Redesigning an antibody against a Phycisphaerae acylphosphatase

The target is an acylphosphatase from Phycisphaerae, and the site spans a helix, the following loop and a strand. The binder is an antibody Fv. All structures and binding outcomes here come from computation, not experiment.

Target sequence: MSSGKVRRSTSFHGRVQGVGFRATVQSIARMHRVSGWVRNEADGSVRCIAEGIGTDLDAFHDAILVRMDAFVTSYRSSESEASDEYRAFVIRD

Starting antibody: VH: QVQLKESGPGLVAPSQSLSITCTVSGFSLTSYSVHWVRQPPGKGLEWLGVIFKFGITAYNSALMSRLSINRDNSKSQVFLKLNSLQTDDTAIYYCARYDRKSGGGLAYWGQGTLVTVSA VL: DIQMTQSPASLSASVGETVTITCRASENINNYLAWYQHKQGKSPQLLVYNADNLAEGVPSRFSGSGSGTQFSLKINSLQPEDFGSYYCQHFYDPPATFGGGTKLEIK

Folding the sequences together gives this model.
């Protein structure tokens, strides 16, 4: 039986690179029960993979959108089964 | 150009609910957040809540059990609802737009609407 | 929640004087602070955003400064139209609380 965890993949679009977006996401992640990573993408977007209980992921995602309201113009998310492979939340290159 | 206008009931009895409509023009609600602010007589400005461009809401912690904010993007309207009214809910109520270009201020305000809560 | 402590609560000054109003945040809010003027019978007017940027159309005698937890609004060479109330507000995290206000009266 799963632990109730899900994996959420989110792509953030807008003026999201070069503005401290990844560091901000990592800082927010420390205040939520989530693990995974955040990375700049070649198309100018930022991709975030986060695993946790659905309500924790919702709070994490909302905190990002609120904090980065001036920078994000759109986003897309999808969910899948958690891999349980992450122990922390890190920035990737 | 950018305009916001509040429309409210004027006089409401205690224990009833308050509903105020903010009608906006000159911008899309999906591009900017809208905040609600009130000022009771003889008191300062009090932040009530916000609806962000993606529809996330946040509320004044003291009021959140009684307060809700919703919107209808196609009608360019934001709605404030405050339940279980008390006389100290008497105030001028404003809606205001967060200016993304300014990076941190409410640059555009409605003219305000007075709501009096009295038996 | 982040508390905004504004001082003084009231202030009397003469036309031509310079006054300073302060605002202290209970936590670091970086520069996410705005200042407003609010005259009775009118809507609030944004004066300063991001702590030190003047809003469009605001006279240059107004200036903001500060970062972190300590912020100031300075009004040089007071004019008769400057009397009224002034408020700070942060936008770091919801709730986006206001300071308690400063009533500026002209002597």
């Amino acid at each position: 039986m799963s632990s109730g965890k899900v994996r959420r993949s989110t792509s953030f679009h807008g003026r999201v690179q070069g503005v401290g977006f990844r560091a901000t996401v990592q800082s927010i992640a420390r205040m939520h029960r989530v693990s995974g990573w955040v990375r700049n993408e070649a198309d100018g977007s930022v991709r975030c993979i986060a695993e946790g209980i659905g309500t924790d992921l919702d709070a994490f995602h909302d905190a990002i959108l609120v904090r980065m309201d001036a920078f994000v113009t759109s986003y897309r998310s999808s969910e899948s089964e958690a891999s349980d492979e992450y122990r922390a939340f890190v920035i990737r290159d | 150009q950018v305009q916001l206008k509040e429309s409210g009931p004027g006089l409401v009895a205690p224990s009833q609910s308050l509903s105020i409509t903010c009608t906006v023009s000159g911008f899309s609600l999906t591009s900017y957040s809208v905040h609600w602010v009130r000022q009771p007589p003889g008191k300062g400005l009090e932040w009530l809540g916000v609806i962000f461009k993606f529809g996330i809401t946040a509320y004044n912690s003291a009021l959140m059990s009684r307060l809700s904010i919703n919107r209808d993007n196609s009608k360019s309207q934001v709605f404030l609802k405050l339940n279980s009214l008390q006389t100290d809910d008497t105030a001028i109520y404003y809606c205001a737009r967060y200016d993304r270009k300014s990076g941190g201020g409410l640059a555009y305000w409605g003219q305000g609407t007075l709501v009096t809560v009295s038996a | 929640d982040i508390q905004m402590t504004q001082s003084p609560a009231s202030l009397s000054a003469s036309v031509g004087e310079t006054v300073t109003i302060t605002c202290r945040a209970s936590e670091n809010i970086n520069n996410y602070l705005a200042w407003y003027q609010h005259k009775q019978g009118k809507s609030p007017q944004l004066l300063v955003y991001n702590a030190d940027n003047l809003a469009e159309g605001v006279p240059s005698r107004f200036s903001g400064s500060g970062s972190g937890t300590q912020f100031s609004l300075k009004i040089n060479s007071l004019q008769p139209e400057d009397f009224g109330s002034y408020y700070c507000q942060h936008f770091y995290d919801p709730p986006a609380t206001f300071g308690g206000g400063t009533k500026l009266e002209i002597k």

Antibody residues are marked HC (heavy chain) or LC (light chain) and numbered sequentially along each chain; unmarked residues are the target's. Each mutant is built from and compared with the incumbent, the best design so far, initially the starting antibody.

Does HC Phe54→Arg + HC Ile56→Arg + HC Leu106→Met hurt binding?

Prediction: Yes, severely, and no reliable pose emerges. In the incumbent, HC Phe54 lies against Leu65 and the Val72 to Tyr75 stretch, while HC Ile56 meets Asp62, Leu65 and Val66. Arginines probably suit this largely nonpolar patch poorly. HC Leu106 has no regular target contact.

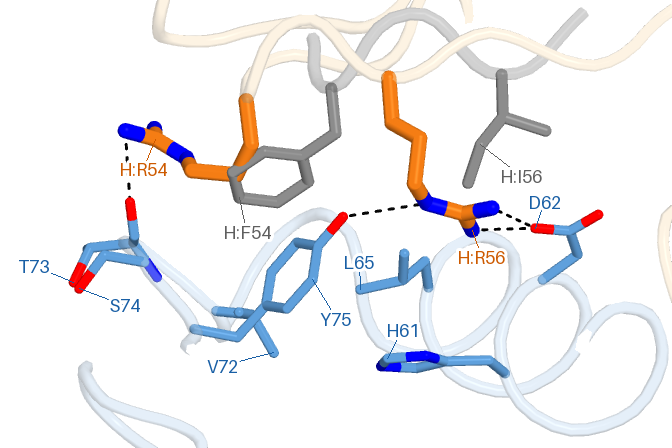
HC Phe54→Arg + HC Ile56→Arg near Asp62, Leu65 and Tyr75, with old side chains gray, new ones orange and target residues blue. Dashes in these pictures mark polar contacts in a single prediction; only those that persist from model to model count as bonds in the text.

Does the LC Tyr92→Ser + LC Asp93→Leu mutant hold the target as well as before?

Prediction: No, it holds less well. LC Tyr92 rests against Arg67, but serine makes no lasting contact. Leucine touches Arg67 without the salt bridge of LC Asp93. Either replacement could be responsible.

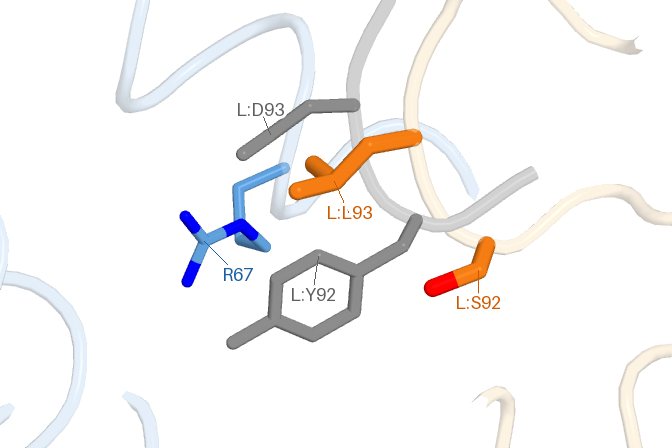
LC Tyr92→Ser + LC Asp93→Leu beside Arg67.

Is HC Phe54→Asp + HC Ile56→Asn expected to increase affinity?

Prediction: No, a large decrease is expected, with no dependable pose. Small polar side chains presumably cannot cover Leu65, Val66 and Val72 as the originals do.

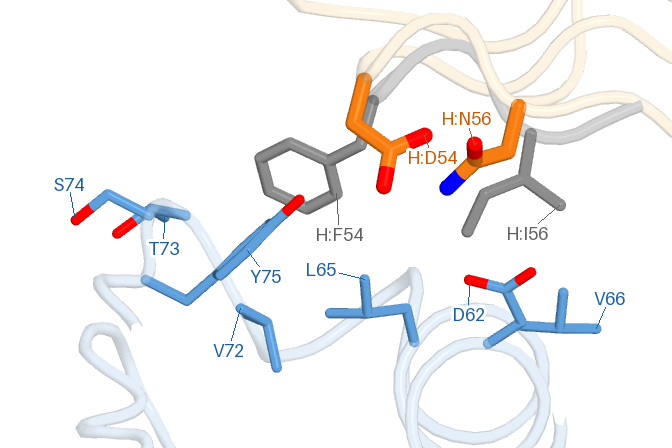
HC Phe54→Asp + HC Ile56→Asn, laid onto the incumbent's pose near Leu65, Val66 and Val72.

What does HC Ile56→Thr + LC Asp93→Ile do to binding?

Prediction: It greatly impairs binding, leaving the pose uncertain. Threonine offers Leu65 and Val66 less hydrocarbon, and isoleucine cannot pair with the charge of Arg67; both may contribute.

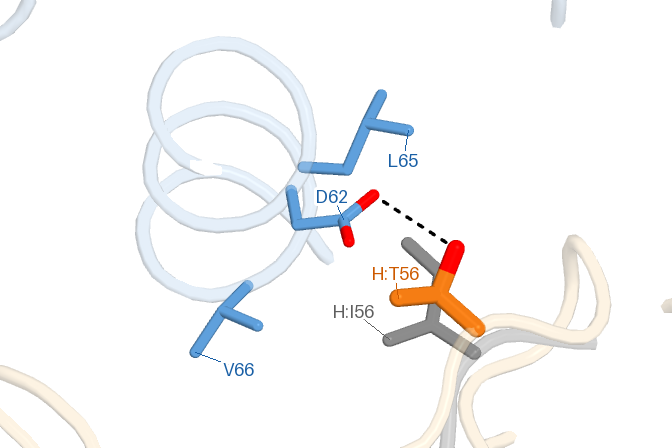
HC Ile56→Thr near Asp62, Leu65 and Val66.

Does HC Phe52→Tyr + HC Tyr98→Arg hurt binding?

Prediction: No, it helps, and this mutant becomes the incumbent. HC Tyr52 keeps the ring against Val66 and Asp69. HC Arg98 forms a salt bridge with Asp69, which tyrosine only grazes, a plausible source of the gain. The LC Tyr92 backbone also gains a hydrogen bond to Arg67, while HC Arg100 loosens from Ala70.

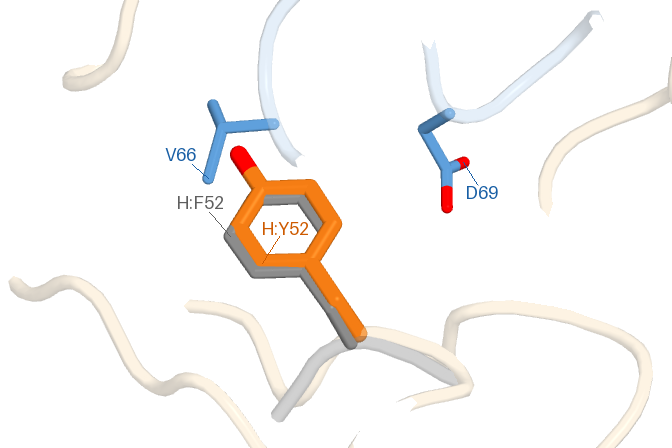
HC Phe52→Tyr beside Val66 and Asp69.

Does the HC Tyr52→Glu + LC Pro94→Ile mutant hold on as well as before?

Prediction: No, far less well, and it cannot be placed reliably. Both original rings contact Val66. Glutamate would also bring negative charge near Asp69, though isoleucine may share the blame.

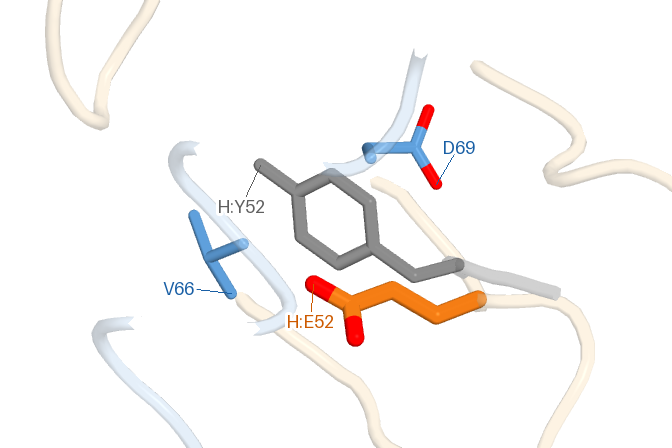
HC Tyr52→Glu, laid onto the incumbent's pose near Val66 and Asp69.

Is LC Tyr92→Gln + LC Asp93→Tyr expected to increase affinity?

Prediction: No, little change is expected, and the incumbent stays. Hydrogen bonds and a salt bridge to Arg67 give way to glancing contacts. They appear dispensable, so lost Arg67 contacts alone do not explain the earlier decline with serine and leucine.

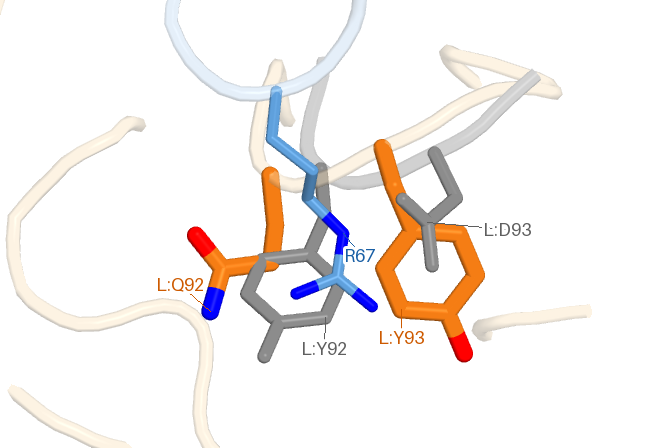
LC Tyr92→Gln + LC Asp93→Tyr beside Arg67.

What does HC Arg100→Leu + LC Tyr32→Asp do to binding?

Prediction: It enhances binding, and both replacements carry forward. HC Arg100 only brushes Arg15, Ala70 and Thr73; leucine settles against Ala70 and makes a backbone hydrogen bond with Arg15. LC Tyr32 skims Arg67, while aspartate has no stable contact. Better nonpolar fit and less positive charge near target arginines may outweigh the loss of the HC Arg98 salt bridge.

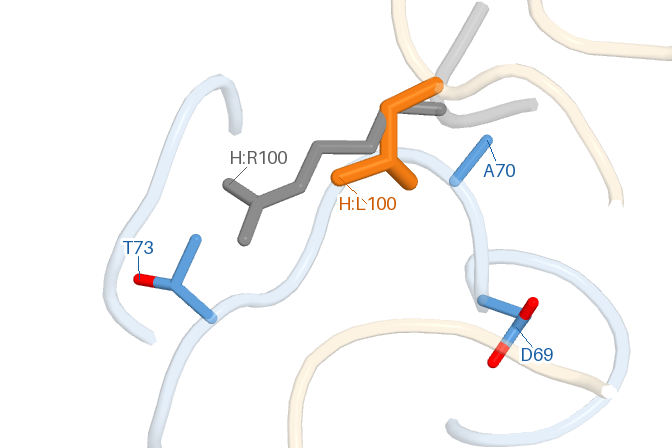
HC Arg100→Leu near Asp69, Ala70 and Thr73.

Does LC Asn30→Ile + LC Asp93→Tyr hurt binding?

Prediction: No, binding is essentially unchanged, and neither replacement is kept. LC Ile30 just reaches Arg67, unlike asparagine. LC Tyr93 gives up the Arg67 salt bridge, but LC Asp32 forms one, perhaps compensating.

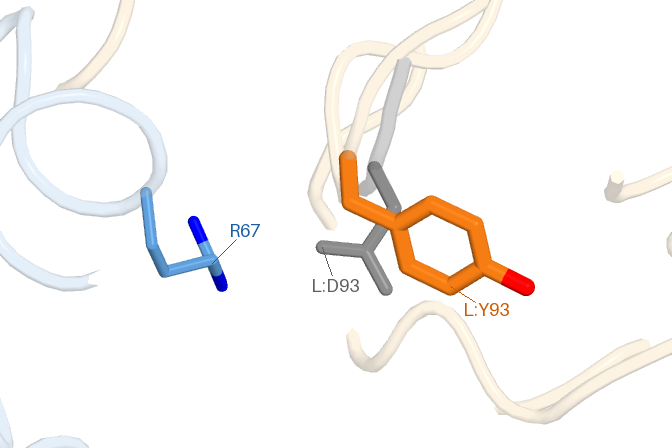
LC Asp93→Tyr near Arg67.

Does the HC Ile56→Val + HC Gly103→Arg + LC Asp93→Gly mutant hold on as well as before?

Prediction: No, it holds less well. The shorter valine keeps Asp62 and Val66 but misses Leu65. HC Arg103, like glycine, hardly meets Ala70, and LC Gly93 loses the Arg67 salt bridge. Hydrogen bonds from HC Ser33 to Asp69 and the LC Tyr92 backbone to Arg67 also vanish, so the cause may be shared.

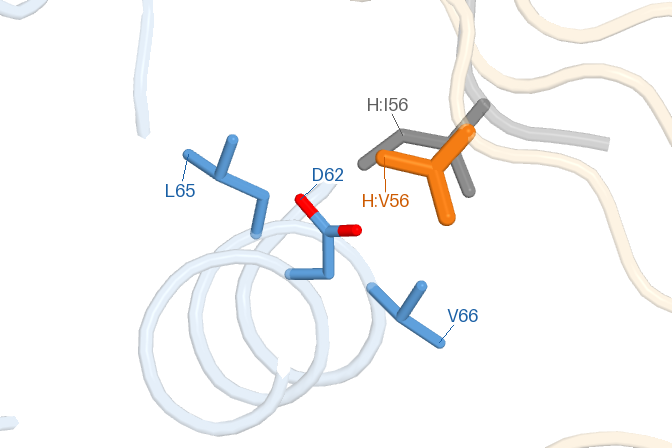
HC Ile56→Val near Asp62, Leu65 and Val66.

Is HC Ile56→Ser + HC Arg98→Ala expected to increase affinity?

Prediction: No, a large decrease is expected. Serine hydrogen-bonds to Asp62 but abandons Leu65 and Val66, while alanine drops a faint contact with Asp69. The polar bond seems a poor trade for nonpolar coverage.

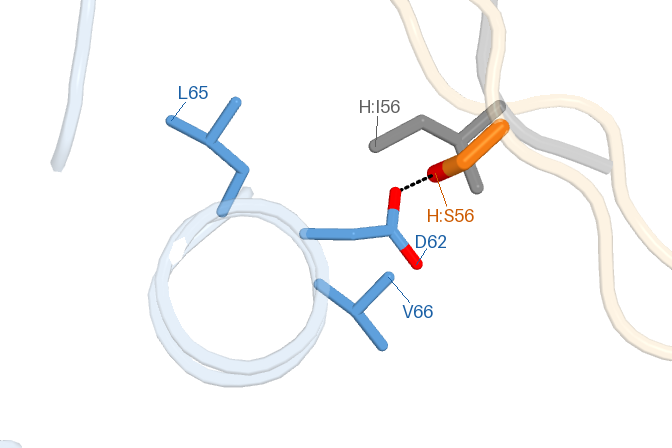
HC Ile56→Ser near Asp62, Leu65 and Val66.

What does HC Phe54→Tyr + HC Ile56→Tyr do to binding?

Prediction: It severely impairs binding, and no trustworthy pose results. An added hydroxyl and a bulkier neighbor may crowd the patch around Leu65, suggesting that shape matters alongside hydrophobicity.

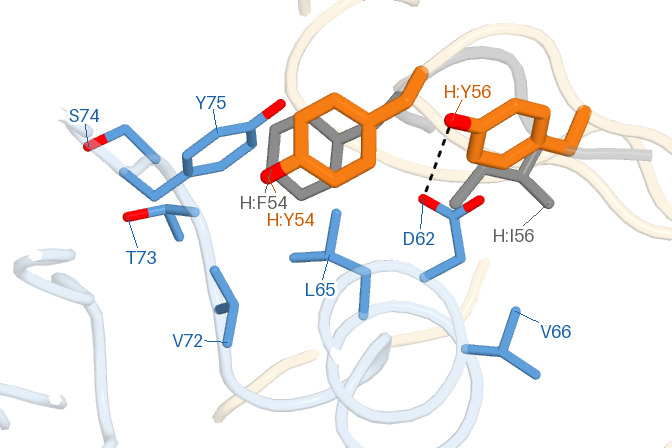
HC Phe54→Tyr + HC Ile56→Tyr near Leu65, Val66 and Tyr75.

Does HC Tyr52→Lys + HC Phe54→Thr + LC Tyr92→Trp hurt binding?

Prediction: Yes, badly, and the pose is unresolved. The heavy chain loses the rings that cover Val66, Leu65 and Val72, a likely cost, while the effect of tryptophan near Arg67 cannot be separated.

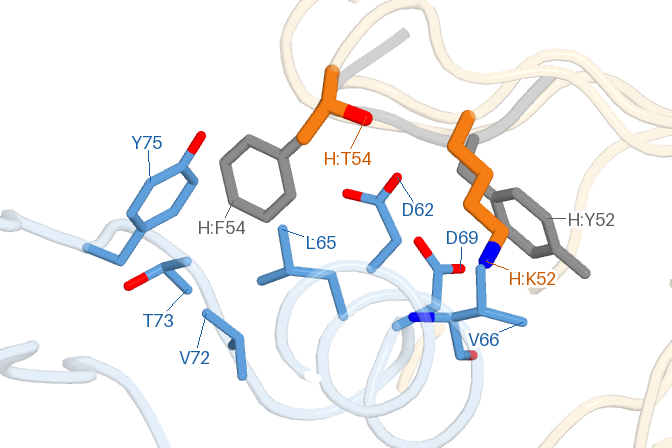
HC Tyr52→Lys + HC Phe54→Thr, laid onto the incumbent's pose near Leu65, Val66, Asp69 and Val72.

Does the HC Thr57→Ile + LC Asn30→Ile + LC Asn31→Asp mutant hold on as well as before?

Prediction: Yes, about as well, though it is not adopted. None of these positions consistently touches the target before or after, which probably explains the indifference.

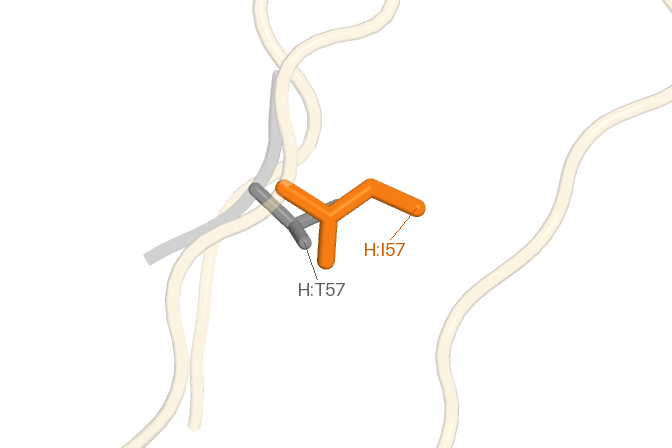
HC Thr57→Ile, with no target residue close enough to draw.

Is LC Tyr92→Gly + LC Asp93→Thr expected to increase affinity?

Prediction: No, essentially no change is expected, and the incumbent remains. Glycine loses the ring contact and backbone hydrogen bond with Arg67, and threonine trades the salt bridge for a light touch. Again these contacts look optional.

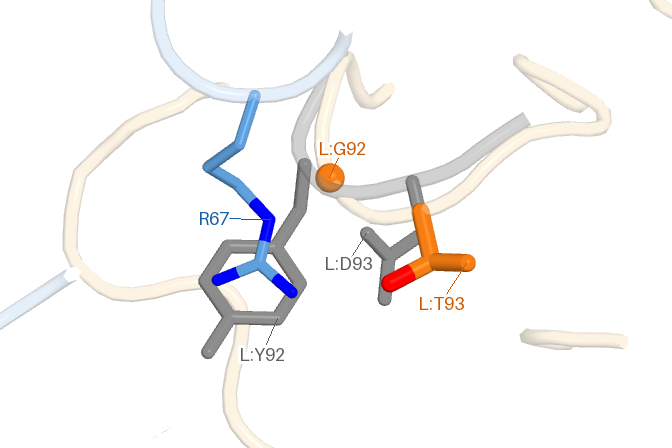
LC Tyr92→Gly + LC Asp93→Thr near Arg67.

What does HC Phe54→Ile + LC Tyr92→Ile do to binding?

Prediction: It greatly impairs binding. HC Ile54 touches Asp62 and Leu65 but loses Val72, Ser74 and Tyr75; LC Ile92 keeps only the backbone bond to Arg67. HC Lys53, HC Ile56 and LC Pro94 also shed contacts, and gains by HC Arg98 and HC Leu100 do not compensate. Since LC Tyr92 has been replaced harmlessly before, losing the phenylalanine's reach is the likelier cause.

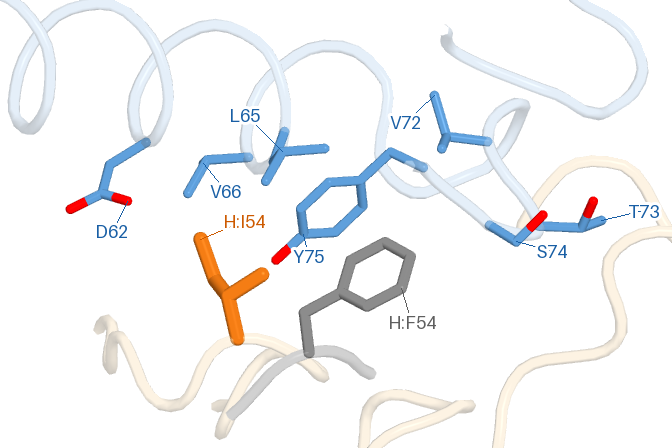
HC Phe54→Ile near Asp62, Leu65, Val72 and Tyr75.

Does HC Thr57→Ile + LC Asp93→Tyr + LC Pro94→Tyr hurt binding?

Prediction: No, it helps, and all the replacements are kept. LC Tyr93 leaves Arg67 to lie against Ala63 and Val66, LC Tyr94 takes over proline's contact with Val66, and LC Asp32 picks up the Arg67 salt bridge. HC Ile57, like threonine, makes no regular contact. The other replacements have appeared in neutral mutants, which points toward LC Tyr94 or the paired rings without isolating either.

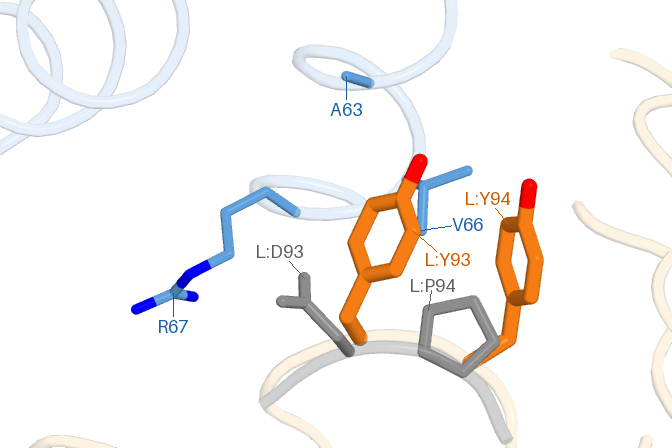
LC Asp93→Tyr + LC Pro94→Tyr near Ala63, Val66 and Arg67.

This mutant is the best overall, with a confidently modelled interface and far better predicted binding than the start. It carries HC Phe52→Tyr + HC Thr57→Ile + HC Tyr98→Arg + HC Arg100→Leu + LC Tyr32→Asp + LC Asp93→Tyr + LC Pro94→Tyr.

Final antibody: VH: QVQLKESGPGLVAPSQSLSITCTVSGFSLTSYSVHWVRQPPGKGLEWLGVIYKFGIIAYNSALMSRLSINRDNSKSQVFLKLNSLQTDDTAIYYCARRDLKSGGGLAYWGQGTLVTVSA VL: DIQMTQSPASLSASVGETVTITCRASENINNDLAWYQHKQGKSPQLLVYNADNLAEGVPSRFSGSGSGTQFSLKINSLQPEDFGSYYCQHFYYYPATFGGGTKLEIK

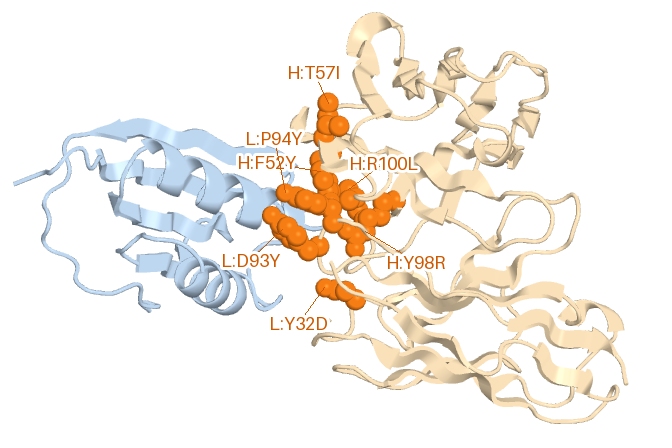
The final complex, with the target pale blue, the antibody pale orange and side chains that differ from the start as orange spheres.

The predictions favor a well-fitted nonpolar core: HC Phe54 spanning Leu65 and Val72 to Tyr75, HC Ile56 covering Leu65 and Val66, and an aromatic ring at HC 52 against Val66 and Asp69. Around it, they favor leucine at HC 100 against Ala70 and tyrosines at LC 93 and LC 94 on the helix. HC Ser33 and HC Lys53, neither ever replaced, supply hydrogen bonds to Asp69 and to the Asp69 and Val72 backbone, respectively. Arg67 accepts an acidic partner at LC 32 or LC 93, though that salt bridge seems optional.

The predictions disfavor charge at HC 52 and charged, polar, smaller or bulkier substitutes at HC 54 and HC 56. Every mutant altering either of those last two positions fares worse, although each also carries another replacement.